The target was a DUF2846 domain-containing protein from unclassified Flagellimonas, with the sequence: MKTTLITFCITLSLLGNTHLSANNGGIDPIQNARVYVYRPANLVGFAWVFNLKLNGEKYAKIRNGKYFVLSLKPGKTTFGIKKKEVTIDLEAGKTYYLRSFIQQGFYIGKLDLVEVTAPFAEQEFARKPMKLVAKE

The starting binder, a nanobody numbered sequentially along its chain, was: QVQLQESGGGLVQAGGSLRLSCAASGSTSSSIRTDWDRQAPGKQRELVATIFISGRANYADSVKGRFTISRDNAKNTVYLQMNSLKPEDTAVYYCNAEYFVDRGNSQIYWGQGTQVTVSS

Predicted structure:
Amino acid sequence: MKTTLITFCITLSLLGNTHLSANNGGIDPIQNARVYVYRPANLVGFAWVFNLKLNGEKYAKIRNGKYFVLSLKPGKTTFGIKKKEVTIDLEAGKTYYLRSFIQQGFYIGKLDLVEVTAPFAEQEFARKPMKLVAKE
Amino acid sequence: QVQLQESGGGLVQAGGSLRLSCAASGSTSSSIRTDWDRQAPGKQRELVATIFISGRANYADSVKGRFTISRDNAKNTVYLQMNSLKPEDTAVYYCNAEYFVDRGNSQIYWGQGTQVTVSS
Repeated sequence: MKTTLITFCITLSLLGNTHLSANNGGIDPIQNARVYVYRPANLVGFAWVFNLKLNGEKYAKIRNGKYFVLSLKPGKTTFGIKKKEVTIDLEAGKTYYLRSFIQQGFYIGKLDLVEVTAPFAEQEFARKPMKLVAKE
Repeated sequence: QVQLQESGGGLVQAGGSLRLSCAASGSTSSSIRTDWDRQAPGKQRELVATIFISGRANYADSVKGRFTISRDNAKNTVYLQMNSLKPEDTAVYYCNAEYFVDRGNSQIYWGQGTQVTVSS
């Protein structure tokens, strides 16, 4: 009789057609990582549109003074613009900030993409207005 | 651990208003930012409004001028005032908030969502 109850409980777990994660303490309901992609406004190269690649494939466009938010499944993910790449092992329920910009060089500007901390990103959002847009 | 609880959702006719609340418990400080996201059936989740610790707010173009995000620090609560509601605003609305936990580190927390249904 006790064995039958154990089997029944295991069977219910295997049906798994409902949300599996416990949502106590603020876990993302979709169990994804949240990635902010932003580009501080700059007159240098303001008309240039960056092509964001996700794992080598064209994924989104990054426009001057704009930001958008990605909901991505956990795992190692490579973000790129031109030859610059950032690989992050995305964790469910965590937030990441990617800063894209034109790095002023001695001769010419270079496109750059870096991961920044939440405090750094917050300071930039407070200092420079950035417009929220849908991912293109 | 911070816990977020949304409330204020419901059924409303087009043109009507609702105010959503995102109450935080278990935090000793204000959030770095608080977002309101929404997800309609069969659609991707979209960010509709943000309030930063500085008080600056950002809005998606689809809600700008109709929605207002605000914060009451005494109640540890962030509000989304939704006016001139349209059927297209029908979705589950989620708040999320990010808090500092260590030097250079932060943690995001989510509420469980509140349904908003706008009928014609």

No binding measurements entered this work; every structure and outcome was predicted.

The first candidate, N58D/F100P/S106A, was predicted to be beneficial for binding and was carried forward. In CDR2, Asp58 kept the packing and hydrogen bonding that Asn58 had made with target Tyr67. Its bond to the backbone of target Met130 passed to binder Arg56, which released target Ala126. In CDR3, Pro100 gave up the packing of Phe100 against target Pro119, while position 106 still only grazed target Ala118. These contacts did not clearly explain the gain, and no single swap could be credited.

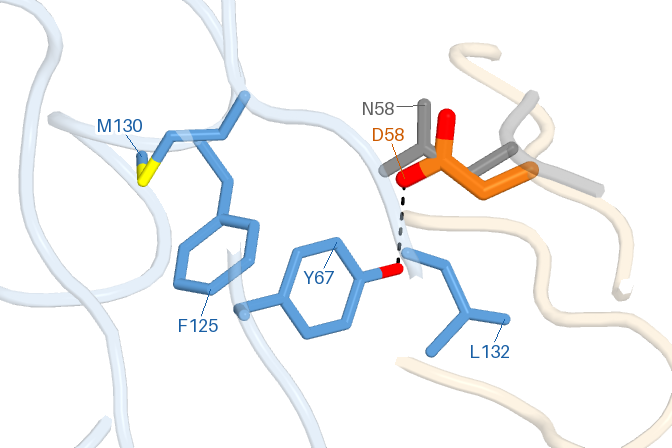
The N58D swap, with the old side chain in gray, the new one in orange and target Tyr67, Phe125, Met130 and Leu132 in blue. These views use one predicted model apiece and draw its polar contacts as dashes; the text goes by what most predictions agree on, which may be fewer bonds.

The S29L candidate was compared with the best design so far, and its predicted binding was judged worse. Neither serine nor leucine at this CDR1 position held a steady contact with the target, yet the binder shifted. Binder Glu98 gained contacts with target Arg34 and Tyr36, while binder Ile32, Arg56 and Tyr94 lost theirs with target Glu122, Met130 and Pro29, respectively. The effect was presumably indirect, perhaps through the shape of the loop.

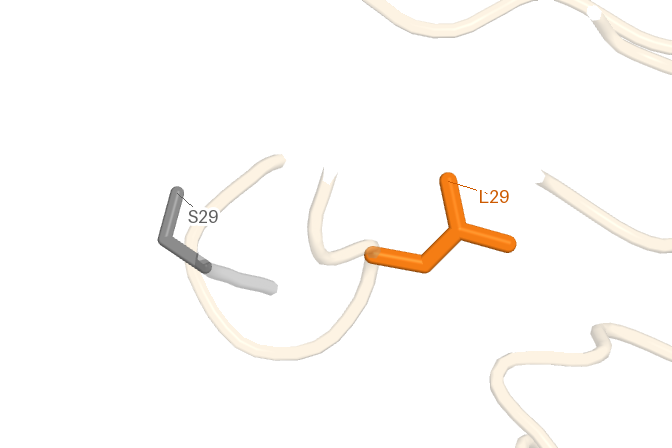
The S29L swap, with the old binder laid onto the new pose and no target residue near enough to draw.

In the G104N/Q107K candidate, modelled recognition of the target was poorer. Within CDR3, Gln107 had hydrogen-bonded to the backbone of target Gly93, whereas Lys107 found no lasting partner. Gly104 had brushed target Thr117, Ala118 and Pro119, and Asn104 brushed only Thr117. The binder also moved, taking its Leu47 off target Val69. Either the lost hydrogen bond or the loss of glycine's flexibility could have been responsible.

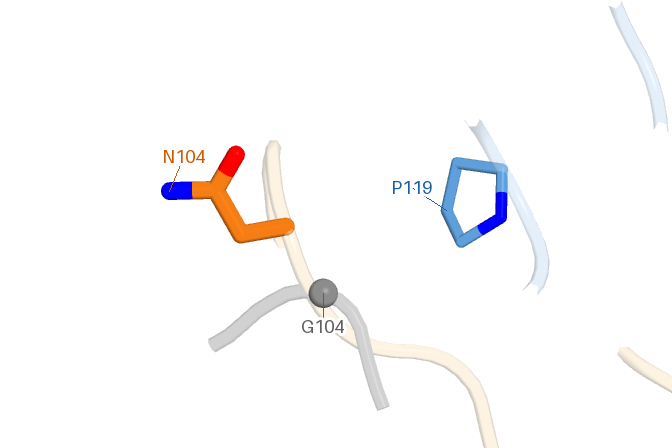
The G104N swap beside target Pro119.

For predicted binding, F52V/I53T/E98R was very harmful. Phe52 and Ile53 in CDR2 had rested against target Phe125 and Glu122, respectively, and Glu98 in CDR3 had packed against target Thr95 and Tyr97, hydrogen-bonding to the latter. The candidate could not be placed reliably on the target, so its new contacts were unknown. Smaller CDR2 side chains may have removed useful packing, and the charge reversal may have been unfavorable near target Arg34.

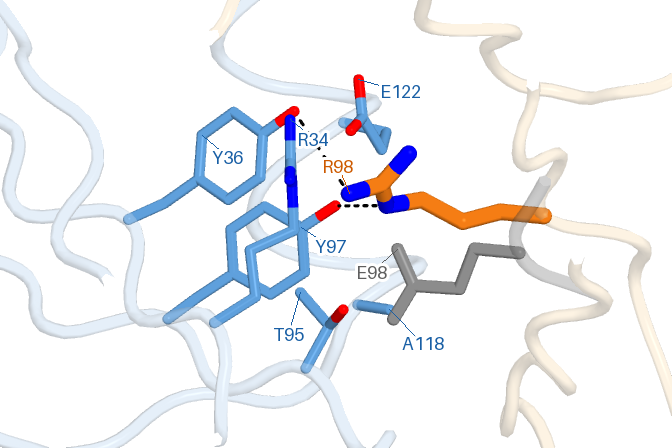
The E98R swap among target Arg34, Tyr36, Thr95, Tyr97, Ala118 and Glu122.

The model indicated that R33P/Y59L greatly weakened the interface. Arg33 in CDR1 had packed against target Tyr36 and hydrogen-bonded to it and to Tyr97, whereas Tyr59 in CDR2 had scarcely reached target Leu132. No dependable arrangement of the complex emerged. Proline cannot supply those hydrogen bonds and restricts the backbone, which made it the likelier cause, although the swaps were not separated.

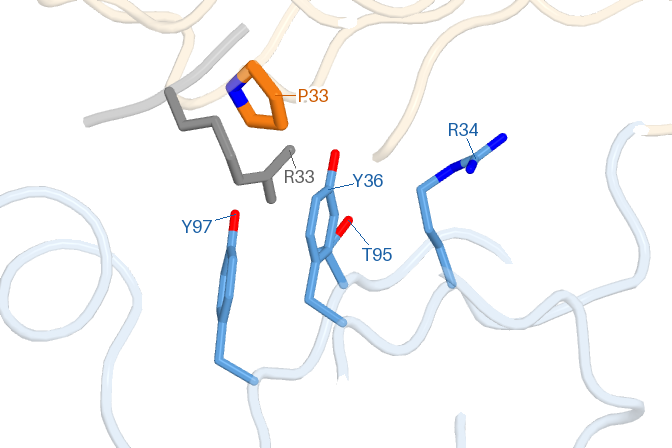
The R33P swap with target Arg34, Tyr36, Thr95 and Tyr97.

For binding to the target, D58E/G104P was predicted to be strongly detrimental. Binder Asp58 had been hydrogen-bonded to target Tyr67, and binder Gly104 had lain lightly against target Thr117 to Pro119. The new binding geometry was uncertain. Glutamate keeps the charge but may have been too long for the bond to Tyr67, while proline may have forbidden a CDR3 conformation open to glycine.

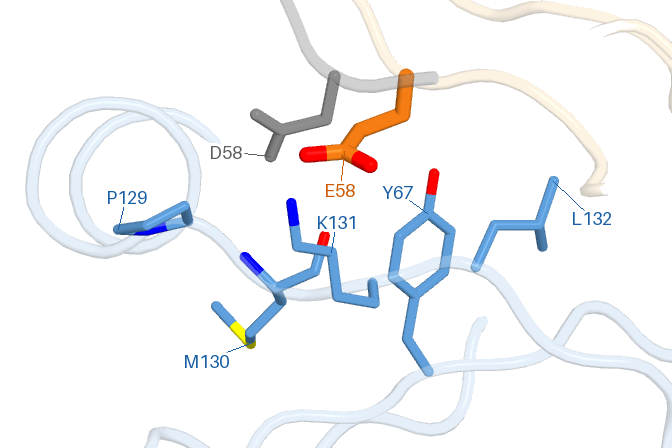
The D58E swap with target Tyr67, Pro129, Met130, Lys131 and Leu132.

When S54Y/N96E was set against the best design so far, its computed binding was far worse. Ser54 in CDR2 had only skimmed target Glu122 and Ala126, as Asn96 in CDR3 had target Arg34. Such marginal contacts did not explain the result, and the model settled on no convincing complex. An extra acid near Arg34 might have seemed attractive, but this pair of swaps showed no benefit from it.

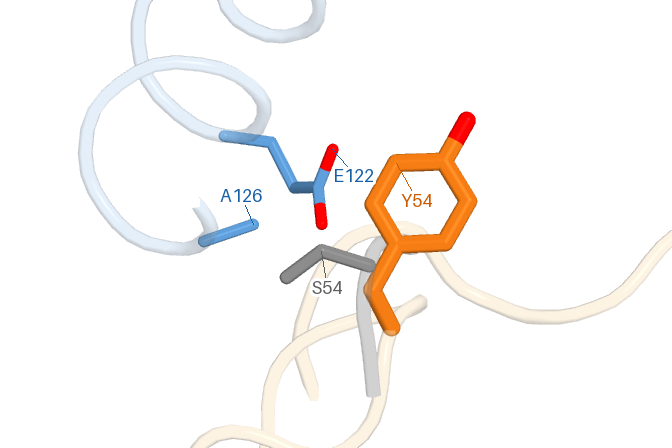
The S54Y swap near target Glu122 and Ala126.

In the I32L/T50Y/N96Q candidate, predicted recognition of the target was much poorer. Ile32 in CDR1 had packed against target Glu122, while binder Thr50 and Asn96 had made glancing contact with target Tyr67 and Arg34, respectively. Crowding by the larger tyrosine in CDR2 was plausible, but without a trustworthy structure the loss could not be assigned to any swap.

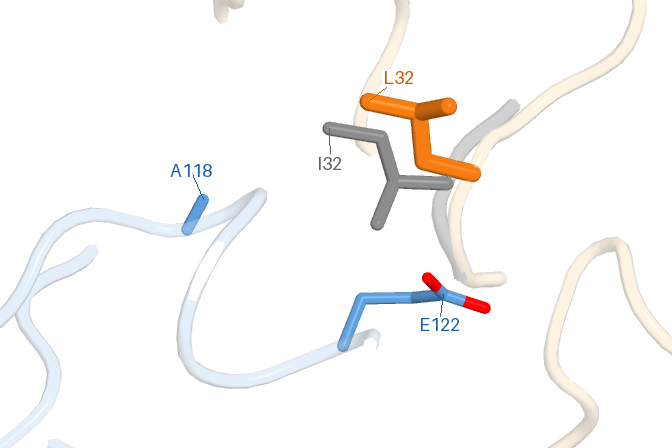
The I32L swap near target Ala118 and Glu122, with the candidate laid onto the earlier design's pose.

For predicted binding, I108R was beneficial, and the swap was kept. Ile108 in CDR3 had leaned on target Lys94. Arg108 instead packed against target Arg34, Tyr36 and Thr95 and hydrogen-bonded to Tyr36, Thr95 and Tyr97. Binder Arg33 exchanged its bond to Tyr97 for a salt bridge with target Glu122. Arginine's reach and hydrogen-bond donors apparently outweighed both the like charge of Arg34 and the contacts lost by binder Ile53 and Arg56.

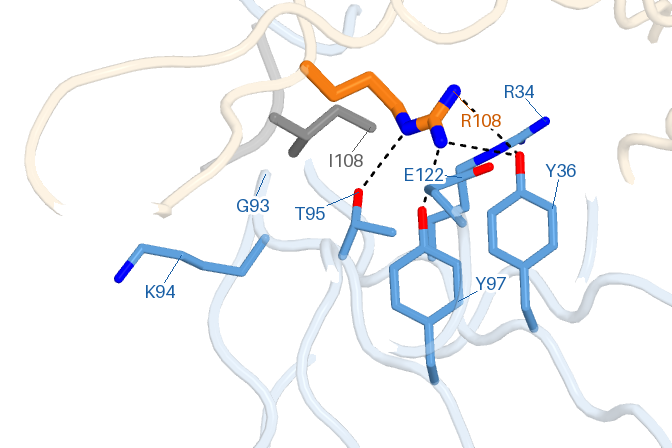
The I108R swap among target Arg34, Tyr36, Lys94, Thr95, Tyr97 and Glu122.

According to the model, R33Y/D35L/T50F severely weakened the interface. In CDR1, Arg33 had formed a salt bridge with target Glu122, and Asp35 had paired with target Arg34 and hydrogen-bonded to target Tyr36. Binder Thr50 had hardly met target Tyr67. The candidate had no reliable placement, but its uncharged side chains could not have kept those salt bridges, a likely part of the loss.

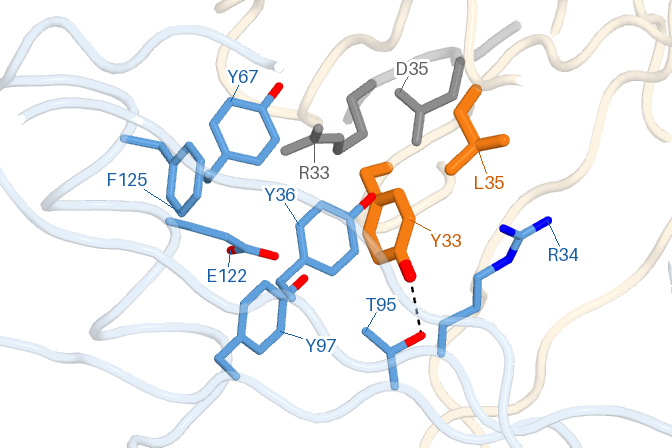
The R33Y/D35L swaps with target Arg34, Tyr36, Tyr67, Tyr97 and Glu122.

On its own, R33L was predicted to be highly detrimental to binding. Where binder Arg33 had packed against target Tyr36 and paired with target Glu122, Leu33 only grazed Tyr36 and Tyr97. The binder shifted, and its Arg56 traded packing against target Pro129 for a bond to the backbone of target Lys128. This candidate isolated position 33 and suggested a need for a long, positively charged hydrogen-bond donor, consistent with the candidates carrying proline or tyrosine there.

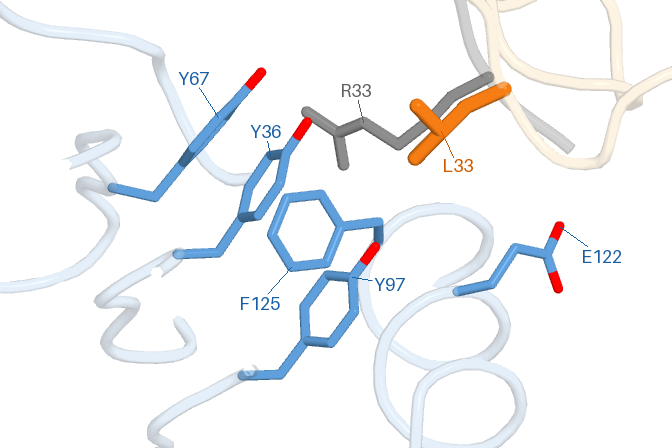
The R33L swap with target Tyr36, Tyr67, Tyr97, Glu122 and Phe125.

The V101E/N105R candidate was compared with the best design so far; its predicted binding was judged better, and both swaps were retained. Neither original CDR3 residue had engaged the target steadily. Glu101 now formed a salt bridge with target Lys94, while Arg105 paired with target Glu115 and lay against target Tyr96. As the binder shifted, its Arg33 returned from target Glu122 to Tyr97, and its Ile53 regained Glu122. Complementary charges probably recruited an idle stretch of the loop, though the share of each swap was unresolved.

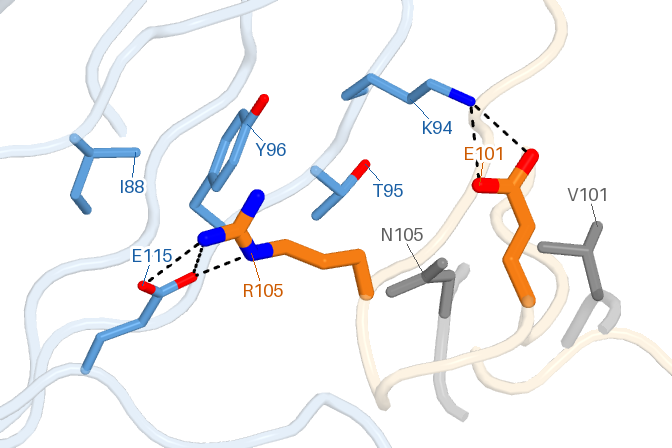
The V101E/N105R swaps with target Ile88, Lys94, Thr95, Tyr96 and Glu115, the old binder laid onto the new pose.

In the N96K/Y109L candidate, computed recognition of the target was far poorer. In CDR3, Asn96 had sat just within reach of target Arg34, and Tyr109 had covered target Gly26. The resulting complex was too uncertain to interpret. Lysine may have been repelled by Arg34, and leucine may have fitted the glycine less well than a flat ring did.

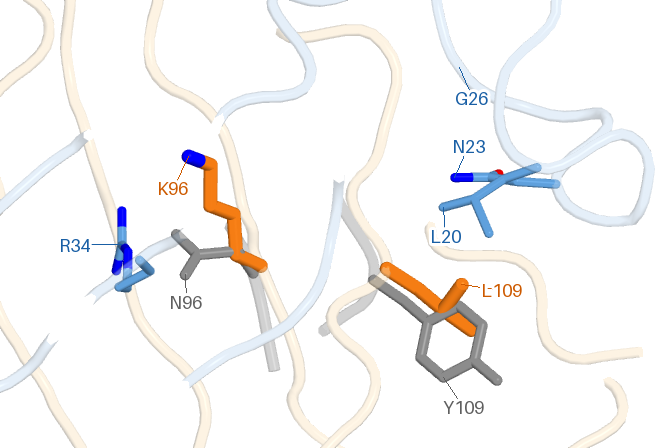
The N96K/Y109L swaps with target Leu20, Asn23, Gly26 and Arg34.

For modelled binding, D58W/A106T/Y109H was very harmful. Binder Asp58 had hydrogen-bonded to target Tyr67, binder Ala106 had bonded backbone to backbone with target Thr95, and binder Tyr109 had rested on target Gly26. With no credible geometry for the candidate, the bulk of tryptophan, the branching of threonine and the smaller ring of histidine all remained possible causes.

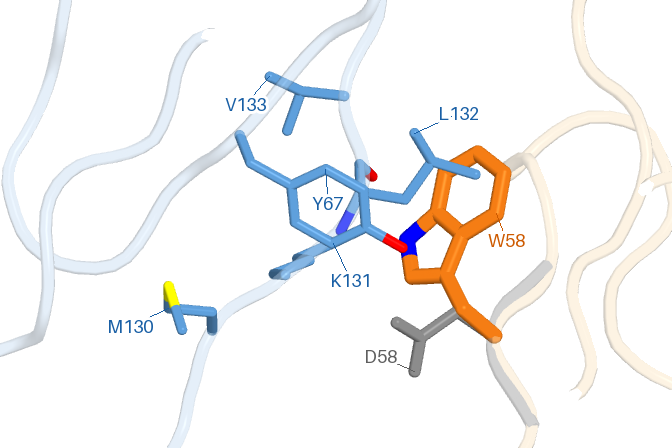
The D58W swap with target Tyr67 and Met130 to Val133, the candidate laid onto the earlier design's pose.

The model indicated that E98M/R108I weakened the interface greatly. In CDR3, Met98 packed against target Tyr97, Ala118 and Glu122 but lacked the glutamate's hydrogen bond to Tyr97. Ile108 contacted only target Thr95, forfeiting the arginine's bonds to target Tyr36, Thr95 and Gly93. The binder moved, and its Arg33 also lost its bond to Tyr97. Nonpolar packing seemingly could not replace this polar network. That agreed with the earlier gain from I108R alone, although the cost of E98M remained unknown.

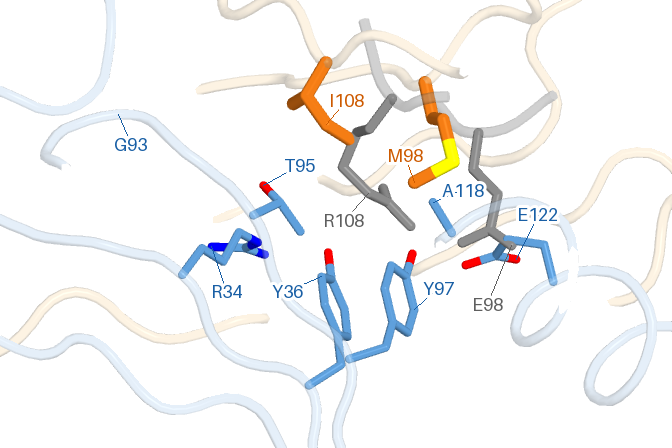
The E98M/R108I swaps among target Arg34, Tyr36, Gly93, Thr95, Tyr97, Ala118 and Glu122.

The best design overall carried N58D/F100P/V101E/N105R/S106A/I108R and was predicted to bind far better than the starting nanobody, with a confidently modelled interface. Its sequence was: QVQLQESGGGLVQAGGSLRLSCAASGSTSSSIRTDWDRQAPGKQRELVATIFISGRADYADSVKGRFTISRDNAKNTVYLQMNSLKPEDTAVYYCNAEYPEDRGRAQRYWGQGTQVTVSS

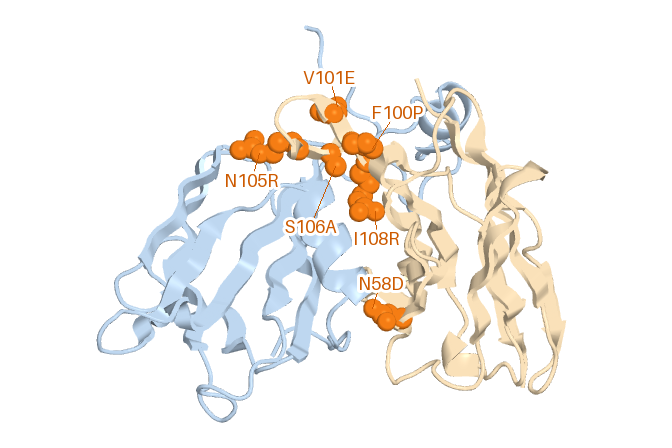
The whole final complex, with the target in pale blue, the binder in pale orange and the side chains that differ from the start as orange spheres.

The predictions favored a polar, charged binder surface facing target Arg34, Tyr36, Thr95 and Tyr97. Arginine at binder positions 33 and 108 had the clearest support, since each was preferred to an aliphatic residue in a single swap. Around them, binder Asp35 and Asp37 paired with target Arg34, and binder Glu98 hydrogen-bonded to target Tyr97. Glutamate at 101 and arginine at 105 were favored together, opposite target Lys94 and Glu115.

Packing surrounded this center, with binder Ile32 and Ile53 against target Glu122, Phe52 against target Phe125, Asp58 against target Tyr67 and Tyr109 against target Gly26. The binder's framework contributed contacts that no swap tested: Arg45 and Asp61 paired with target Asp28 and Lys131, Leu47 met target Val69 and Leu132, and Trp110 lay along target Gly26 to Pro29.

The predictions disfavored replacing the central charged residues with nonpolar ones, as well as placing leucine at binder position 29. More tentatively, because those swaps came in groups, they argued against enlarging binder residues 50, 58, 96 and 104, shrinking 52 and 53, or giving up the tyrosine at 109.